# Recognition of Polyprotein 1 by a Nanobody

Target, Polyprotein 1 (possibly a single domain): MTTIVFMLMVYLGNTPEQERILFYDINRCKYFASKIMGQPPEPVTGRRYTAICKPVNVNLDNPNLRVF

Starting nanobody: QVQLVESGGGPVEAGGSLRLSCAASGRTDSIYFMAWFRQAPGKEREFLSVLLWKYNVTSIADSVKGRFTMSRDPAKITVYLQMNGLKPEDTAVYYCAALRDPNGRRLENPESYDDWGQGTQVTVSS

Folding the sequences together gives this model.
Amino acid sequence: MTTIVFMLMVYLGNTPEQERILFYDINRCKYFASKIMGQPPEPVTGRRYTAICKPVNVNLDNPNLRVF
Amino acid sequence: QVQLVESGGGPVEAGGSLRLSCAASGRTDSIYFMAWFRQAPGKEREFLSVLLWKYNVTSIADSVKGRFTMSRDPAKITVYLQMNGLKPEDTAVYYCAALRDPNGRRLENPESYDDWGQGTQVTVSS
């Protein structure tokens, strides 16, 4: 079974974070994206987080998916 | 697996404040979310707040927004629930929960969570 979910894409500076977090609800994804971007610069690197929510089509039968 | 120990509950007068703590031990590096729930007598567990551990960001339930805040201590694997303006209807057992494994369920659903503490009683007198 496939369905649309929302991938929280997080960047530290220009570098994309490798681990992807998926949400069933776009509003939850947008909420967390907004909170991530509102944080001060990451203390080790001094870089800022940015984040977006991207709709993706996934197979929910895949046991490796992490959808929240 | 993760062990969770809540503390900080007790009796408090209406309008008062409490800070609950939940210390995590074990495989804490596998935690995606930590959450607070409560259960009043005769009711189902109620979602209060959740923290996305990796980024230290929180979401809080509308019913307690403005009165409760969730936070963490980054030096310890510990989350807090600061409760202000307490009312008699806040009387409940408060539970800490951790979500380690994806399960395709909503963050407000208690069945989404893998590990639970034993709970701490909060009793608000009028």

The site comprised a helical face of the target (Arg28, Tyr31, Phe32, Lys35, Ile36), strand residues (Leu8, Val10, Ile21, Phe23, Tyr49), and loops including Glu17, Glu19, Tyr24, Gln39 and the C-terminal Arg66, Val67 and Phe68. All structures and binding changes described here were predicted by computation, not observed experimentally.

Each step compared a nanobody variant with the parent sequence, the best design up to that point. Numbering is sequential along each chain rather than by an antibody scheme. The starting nanobody could not be placed reliably on the target.

## 1. F33Y/T58S

Taken as a pair, F33Y in CDR1 and T58S in CDR2 appeared binding-neutral in the prediction. One added a hydroxyl and the other removed a methyl group. Neither parent nor variant docked convincingly, so the comparison said little about either position, and the parent was kept.

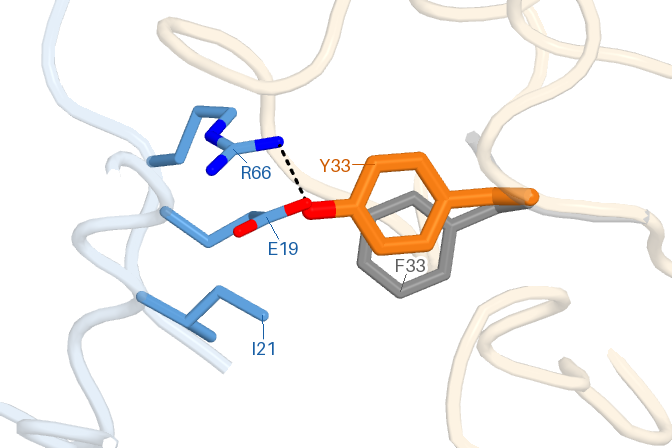
F33Y near target Glu19, Ile21 and Arg66, with the old binder laid onto the new pose, the old side chain gray, the new one orange and target residues blue. The close-ups each come from a single predicted structure, whose polar contacts are dashed; the text goes by what most predictions agree on, which may be fewer bonds.

## 2. V50F/Y55Q

With V50F/Y55Q, both in CDR2, predicted engagement with the target faded. Position 50 gained an aromatic ring and position 55 lost one, but the binding mode remained uncertain and no contact could explain the decline. The pair was dropped.

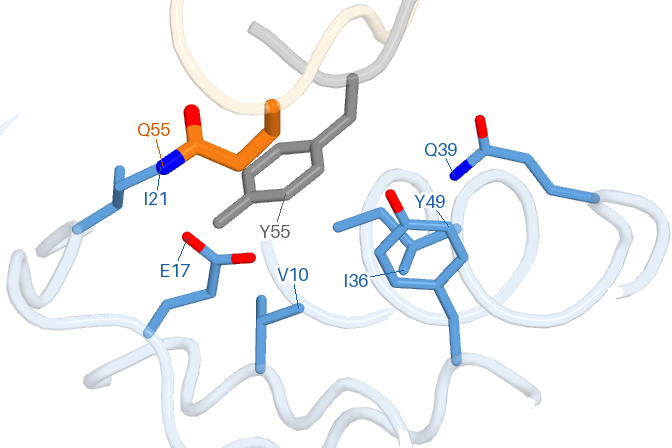
Y55Q with target Val10, Glu17, Ile36, Gln39 and Tyr49.

## 3. Y32L/S59Q

The variant carrying Y32L in CDR1 and S59Q in CDR2 was predicted to bind more tightly, and became the parent sequence. A well-defined complex emerged. Binder Leu32 lay against target Phe68, while binder Gln59 hydrogen-bonded to target Arg28 and rested on target Tyr31. Leucine suits an aromatic surface, and glutamine carries a polar group farther than serine, so either or both may have helped.

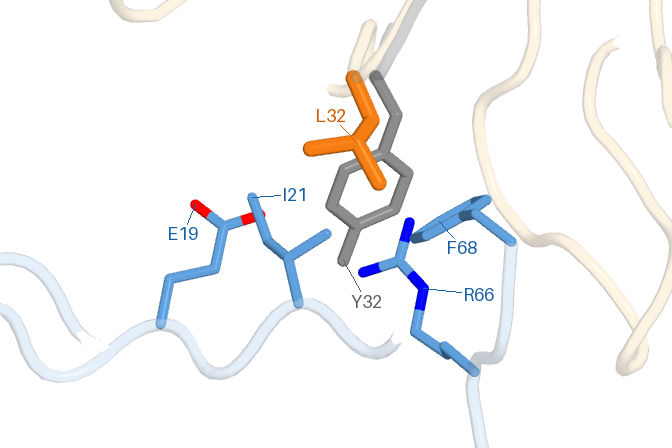
Y32L with target Glu19, Ile21, Arg66 and Phe68.

## 4. V57Y/R105G

The model estimated that V57Y in CDR2 with R105G in CDR3 greatly diminished binding. Binder Val57 had nestled against target Phe32, Lys35 and Ile36, whereas binder Arg105 only grazed target Tyr24, Val67 and Phe68. The rejected variant could no longer be positioned reliably. Tyrosine may have crowded the helix, although the glycine's share was unresolved.

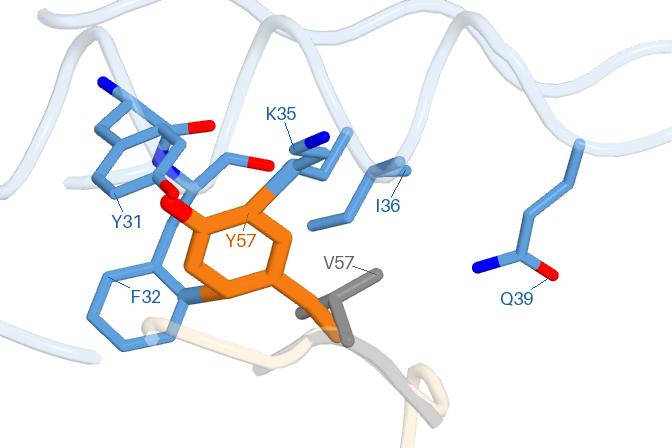
V57Y with target Tyr31, Phe32, Lys35, Ile36 and Gln39.

## 5. F33Y/R105Y

Together, F33Y and R105Y appeared to strongly disfavor binding in the model. Binder Phe33 had sat among target Phe23, Phe32 and Phe68, and binder Arg105 had made only glancing contacts. With both replaced, the defined binding mode disappeared and the parent was retained. A hydroxyl is costly to bury among nonpolar rings, which offered one plausible explanation.

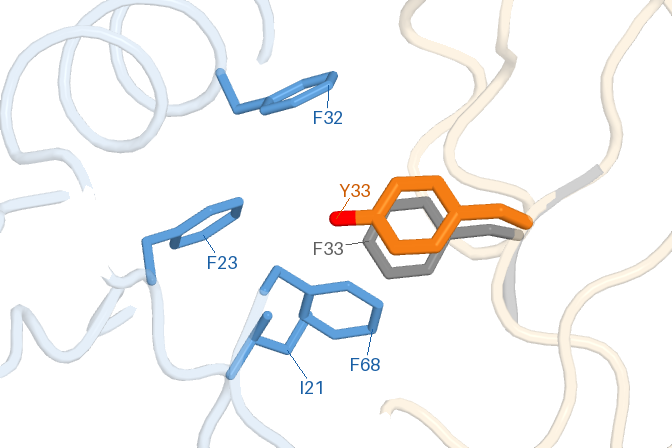
F33Y with target Ile21, Phe23, Phe32 and Phe68.

## 6. P102T/R105G

With P102T/R105G in CDR3, computed engagement intensified greatly, and both substitutions were carried forward. Binder Thr102 touched target Arg66 less than proline had, but binder Gly105 formed a backbone-to-backbone hydrogen bond with target Val67. Binder Asp101 gained a backbone hydrogen bond to target Arg66, while binder Asn56 lost one to target Gln39.

Removing proline's constraint and adding glycine's freedom may have let the loop fit the target's tail. The result also pointed to V57Y as the likelier liability in step 4.

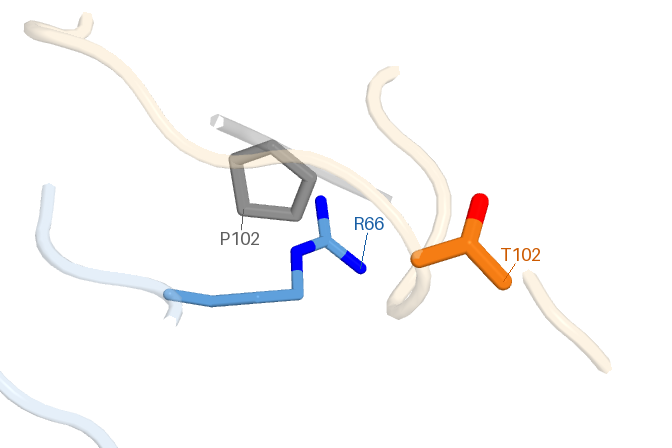
P102T beside target Arg66, with the old binder laid onto the new pose.

## 7. D101A/T102R

The D101A/T102R variant, also altered in CDR3, was expected to bind about as tightly as the parent, which stayed in place. Binder Ala101 preserved the backbone hydrogen bond to target Arg66, and binder Arg102 merely brushed that residue, as threonine had. Tolerance of this charge shift suggested that the main chain mattered more here than the side chains.

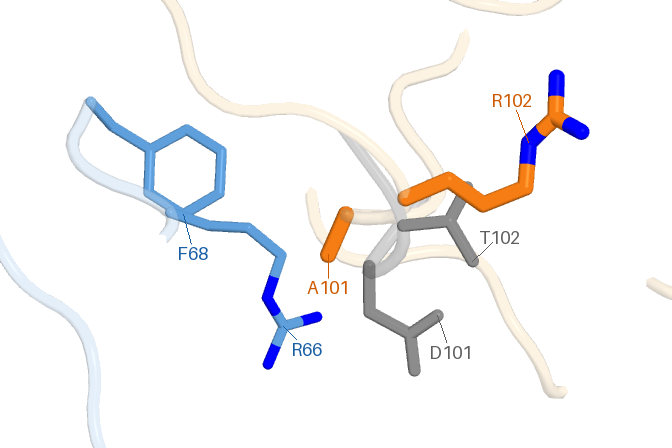
D101A and T102R with target Arg66 and Phe68.

## 8. N56Q/G104E

The model estimated that N56Q in CDR2 with G104E in CDR3 diminished binding. Binder Gln56 lost asparagine's faint contact with target Gln39. Binder Gly104 had skimmed target Arg66, Val67 and Phe68; glutamate leaned on Arg66 without forming a salt bridge. Binder Gln59 also reached target Phe32. These contacts did not clearly explain the decline, and the pair was discarded.

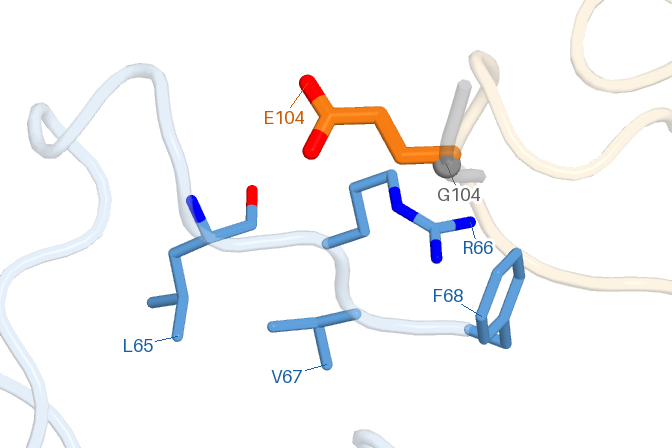
G104E with target Leu65, Arg66, Val67 and Phe68.

## 9. F33M/V57I

Jointly, F33M and V57I appeared to disfavor binding in the prediction and were not kept. Binder Met33 only grazed target Phe23, giving up phenylalanine's contact with the aromatic cluster. Binder Ile57 kept valine's helix contacts and added target Gln39, but binder Tyr55 lost its backbone hydrogen bond to that residue. Hydrophobicity alone seemed a poor replacement for shape.

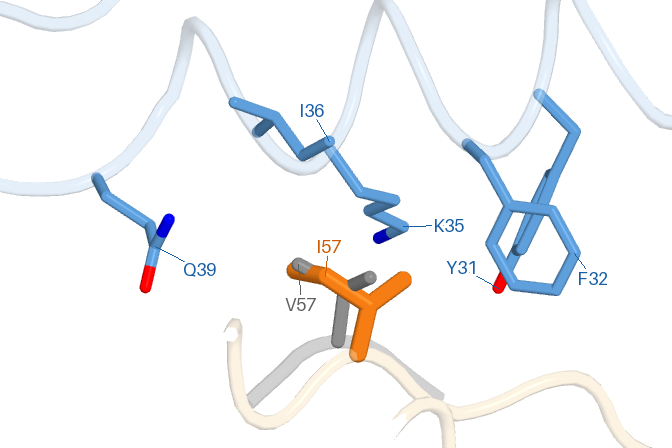
V57I with target Tyr31, Phe32, Lys35, Ile36 and Gln39.

## 10. F33Y/V57W

With F33Y/V57W, predicted engagement faded sharply, and the parent stood. Both positions had lain directly against the target, 33 at the aromatic cluster and 57 at the helix, and the variant had no dependable placement. An added hydroxyl and a bulky indole could each have disturbed a close fit.

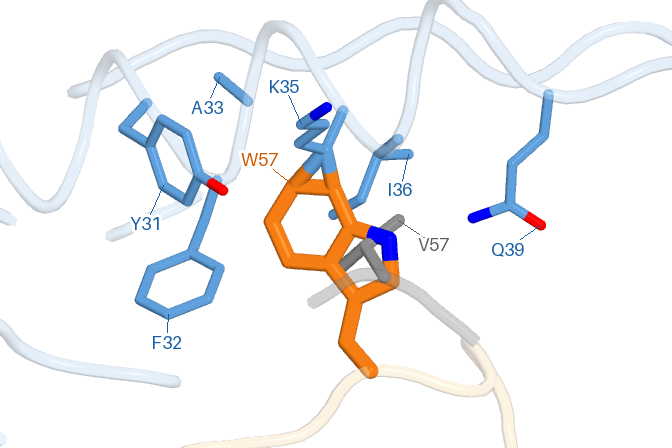
V57W with target Tyr31, Phe32, Lys35, Ile36 and Gln39.

## 11. F33V/D101L

The F33V/D101L variant was predicted to bind far less tightly and was set aside. Binder Val33 made no persistent contact, whereas binder Leu101 kept the backbone hydrogen bond to target Arg66. Binder Leu52 left target Ile21, and binder Gln59 gained target Phe32. Valine was probably too short to reach the rings that phenylalanine had touched.

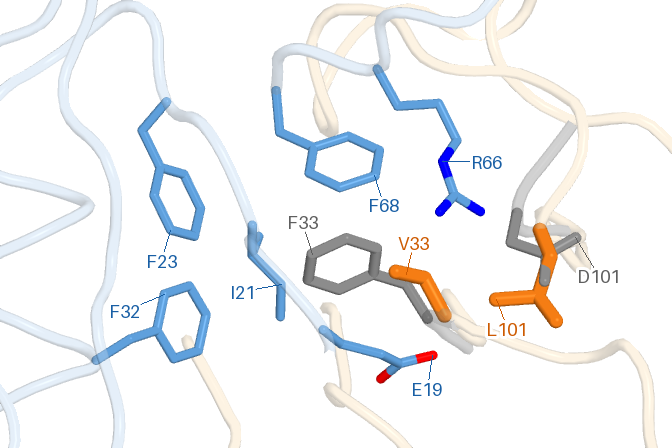
F33V and D101L with target Ile21, Phe23, Phe32, Arg66 and Phe68.

## 12. K54Y/Y55R

The model estimated that K54Y/Y55R in CDR2 greatly diminished binding. Binder Tyr54 forfeited lysine's salt bridge to target Glu17 and found no stable partner. Binder Arg55 formed salt bridges with target Glu17 and Glu19, and kept tyrosine's contacts with target Val10, Ile36 and Gln39, but lost target Tyr49. Exposed ion pairs, which compete with water, apparently could not replace the original arrangement, so the parent remained.

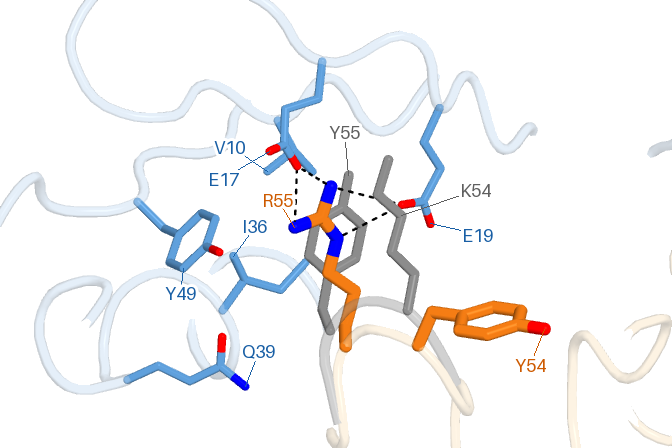
K54Y and Y55R with target Val10, Glu17, Glu19, Ile36, Gln39 and Tyr49.

## 13. V57K/E108L

In combination, V57K and the CDR3 substitution E108L appeared to disfavor modelled binding and were dropped. Binder Lys57 kept the helix contacts and reached target Gln39, but brought a positive charge near target Lys35. Binder Leu108 could not reproduce glutamate's salt bridge to target Arg28, although binder Gln59 now lay against that arginine. Binder Phe33 lost target Phe32, and binder Tyr55 lost its backbone bond to target Gln39. Poorer charge complementarity plausibly contributed.

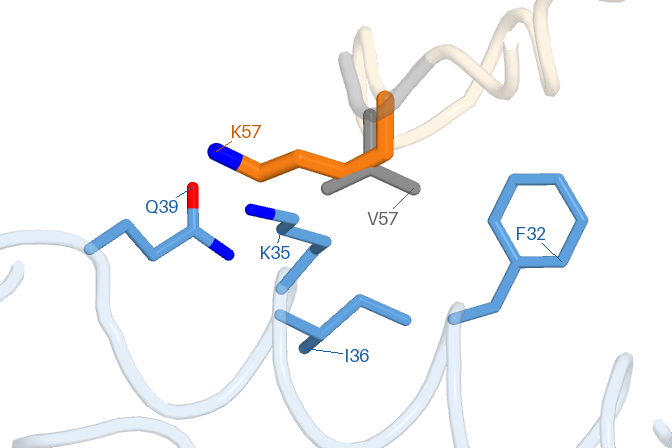
V57K with target Phe32, Lys35, Ile36 and Gln39.

## 14. V50W/Y55E

With V50W/Y55E in CDR2, computed engagement fell steeply, leaving the parent unchanged. Binder Val50 had just reached target Phe32, while binder Tyr55 had covered target Val10, Ile36 and Tyr49. The variant could not be docked with confidence. Glutamate would bring an acid to a nonpolar patch near target Glu17, and tryptophan may have lacked room.

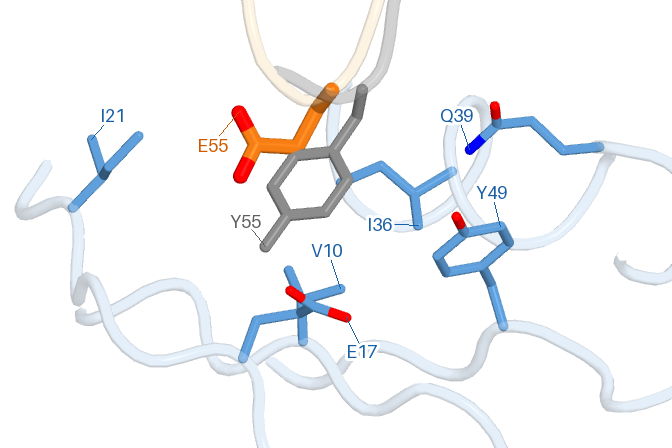
Y55E with target Val10, Glu17, Ile36, Gln39 and Tyr49.

## 15. T58P/D101G

The variant with T58P in CDR2 and D101G in CDR3 was predicted to bind more tightly, and became the parent sequence. Binder Pro58 and Gly101 preserved the backbone hydrogen bonds to target Tyr31 and Arg66, respectively, and binder Thr102 added another to Arg66. Binder Leu52 lost target Ile21, and binder Val57 lost target Ile36. Proline may have steadied one loop while glycine let the other adjust, though their effects were not separated.

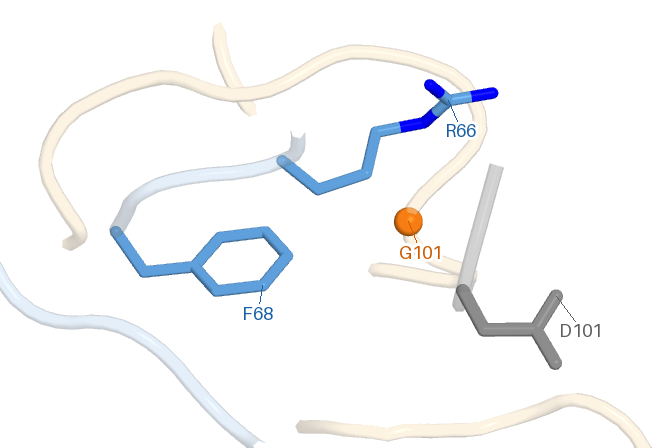
D101G with target Arg66 and Phe68.

## 16. Y55V/V57Y

The model estimated that exchanging two CDR2 side chains, Y55V/V57Y, greatly diminished binding. Binder Val55 retained only target Ile36, losing contact with target Val10 and Tyr49 and hydrogen bonds to target Glu17 and Gln39. Binder Tyr57 kept target Lys35 but traded target Phe32 for Gln39, and the salt bridge from binder Lys54 broke. The swap was rejected; the ring seemed useful at 55 and ill-fitting at 57.

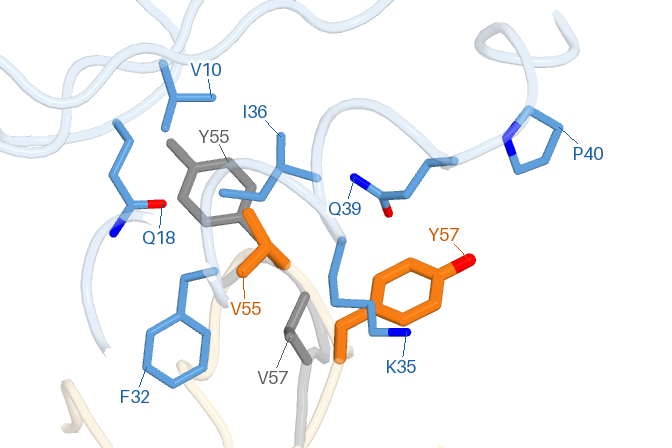
Y55V and V57Y with target Val10, Phe32, Lys35, Ile36 and Gln39.

## 17. F33I/G101I

Taken together, F33I and G101I appeared to strongly disfavor binding in the model and were discarded. Binder Ile33 reached only Phe68 of the target's aromatic cluster. The backbone hydrogen bonds from binder positions 101 and 102 to target Arg66 were lost, as was binder Tyr55's bond to target Glu17; binder Gln59 gained target Phe32. Because alanine and leucine had preserved the bond at 101, isoleucine's β-branching may have restricted the backbone.

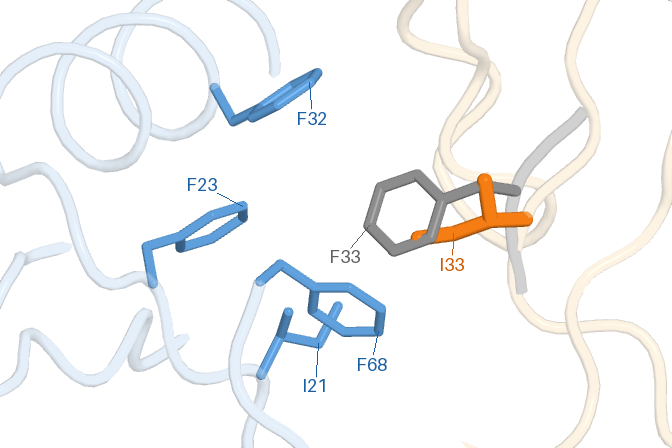
F33I with target Ile21, Phe23, Phe32 and Phe68.

## 18. V57P/L107F

With V57P in CDR2 and L107F in CDR3, predicted engagement faded sharply, and neither was kept. Binder Pro57 added target Ile36 to valine's contacts, and binder Phe107 added target Phe23 and Phe32 to leucine's contacts with Arg28 and Phe68. Binder Leu52 and Tyr55 also settled against target Ile21 and Glu17, respectively. However, binder Phe33 lost target Phe32, and binder Gln59 lost its hydrogen bond to target Arg28. The larger ring may have displaced its neighbors, or consecutive prolines may have strained CDR2.

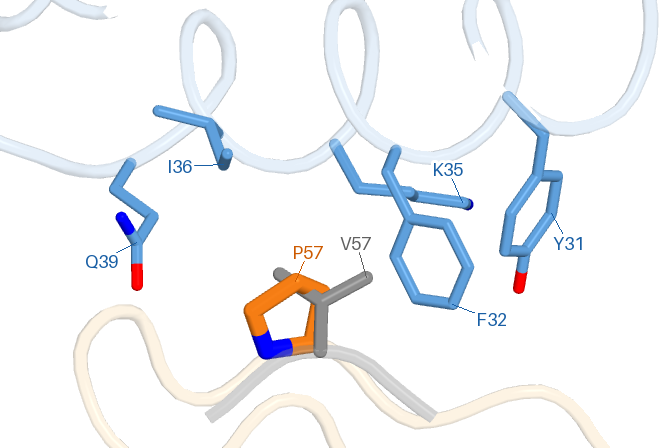
V57P with target Tyr31, Phe32, Lys35, Ile36 and Gln39.

## The resulting design

The best design came from step 15 and carried Y32L/T58P/S59Q/D101G/P102T/R105G. It was predicted to bind far better than the starting nanobody, with a confidently modelled interface.

Final nanobody: QVQLVESGGGPVEAGGSLRLSCAASGRTDSILFMAWFRQAPGKEREFLSVLLWKYNVPQIADSVKGRFTMSRDPAKITVYLQMNGLKPEDTAVYYCAALRGTNGGRLENPESYDDWGQGTQVTVSS

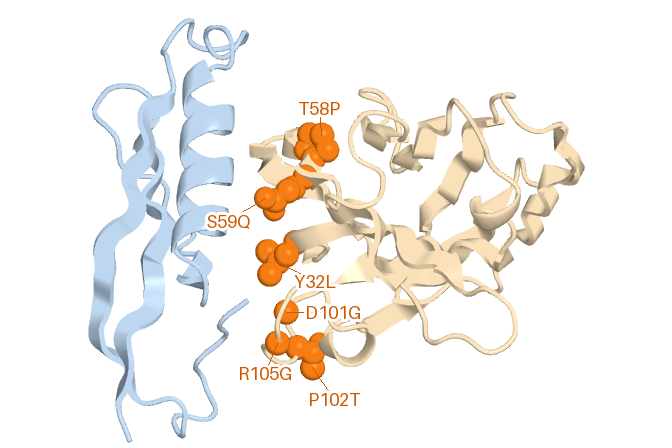
The final complex, with the target pale blue, the binder pale orange and side chains that differ from the start as orange spheres.

## What the target favored

The predictions favored a nonpolar core in which binder Phe33 met target Phe23, Phe32 and Phe68, supported by binder Leu32, Leu52, Leu99 and Leu107. In CDR2, they favored tyrosine at 55, combining a ring with a hydrogen-bonding hydroxyl, and compact Val57 beside Pro58 against the target helix.

At the rim, the preferred partners were binder Lys54 for target Glu17, and binder Gln59 and Glu108 for target Arg28. In CDR3, the predictions favored Gly101, Thr102 and Gly105, whose backbone hydrogen bonds held target Arg66 and Val67, while binder Arg106 rested on target Tyr24.

Substitutions were always paired, so individual preferences remained inferences. Still, once a defined complex had formed, every variant replacing binder Phe33, Tyr55 or Val57 was predicted to bind less well. The predictions argued against altering those positions, sacrificing the rim's salt bridges, or adding bulk merely to make more contacts.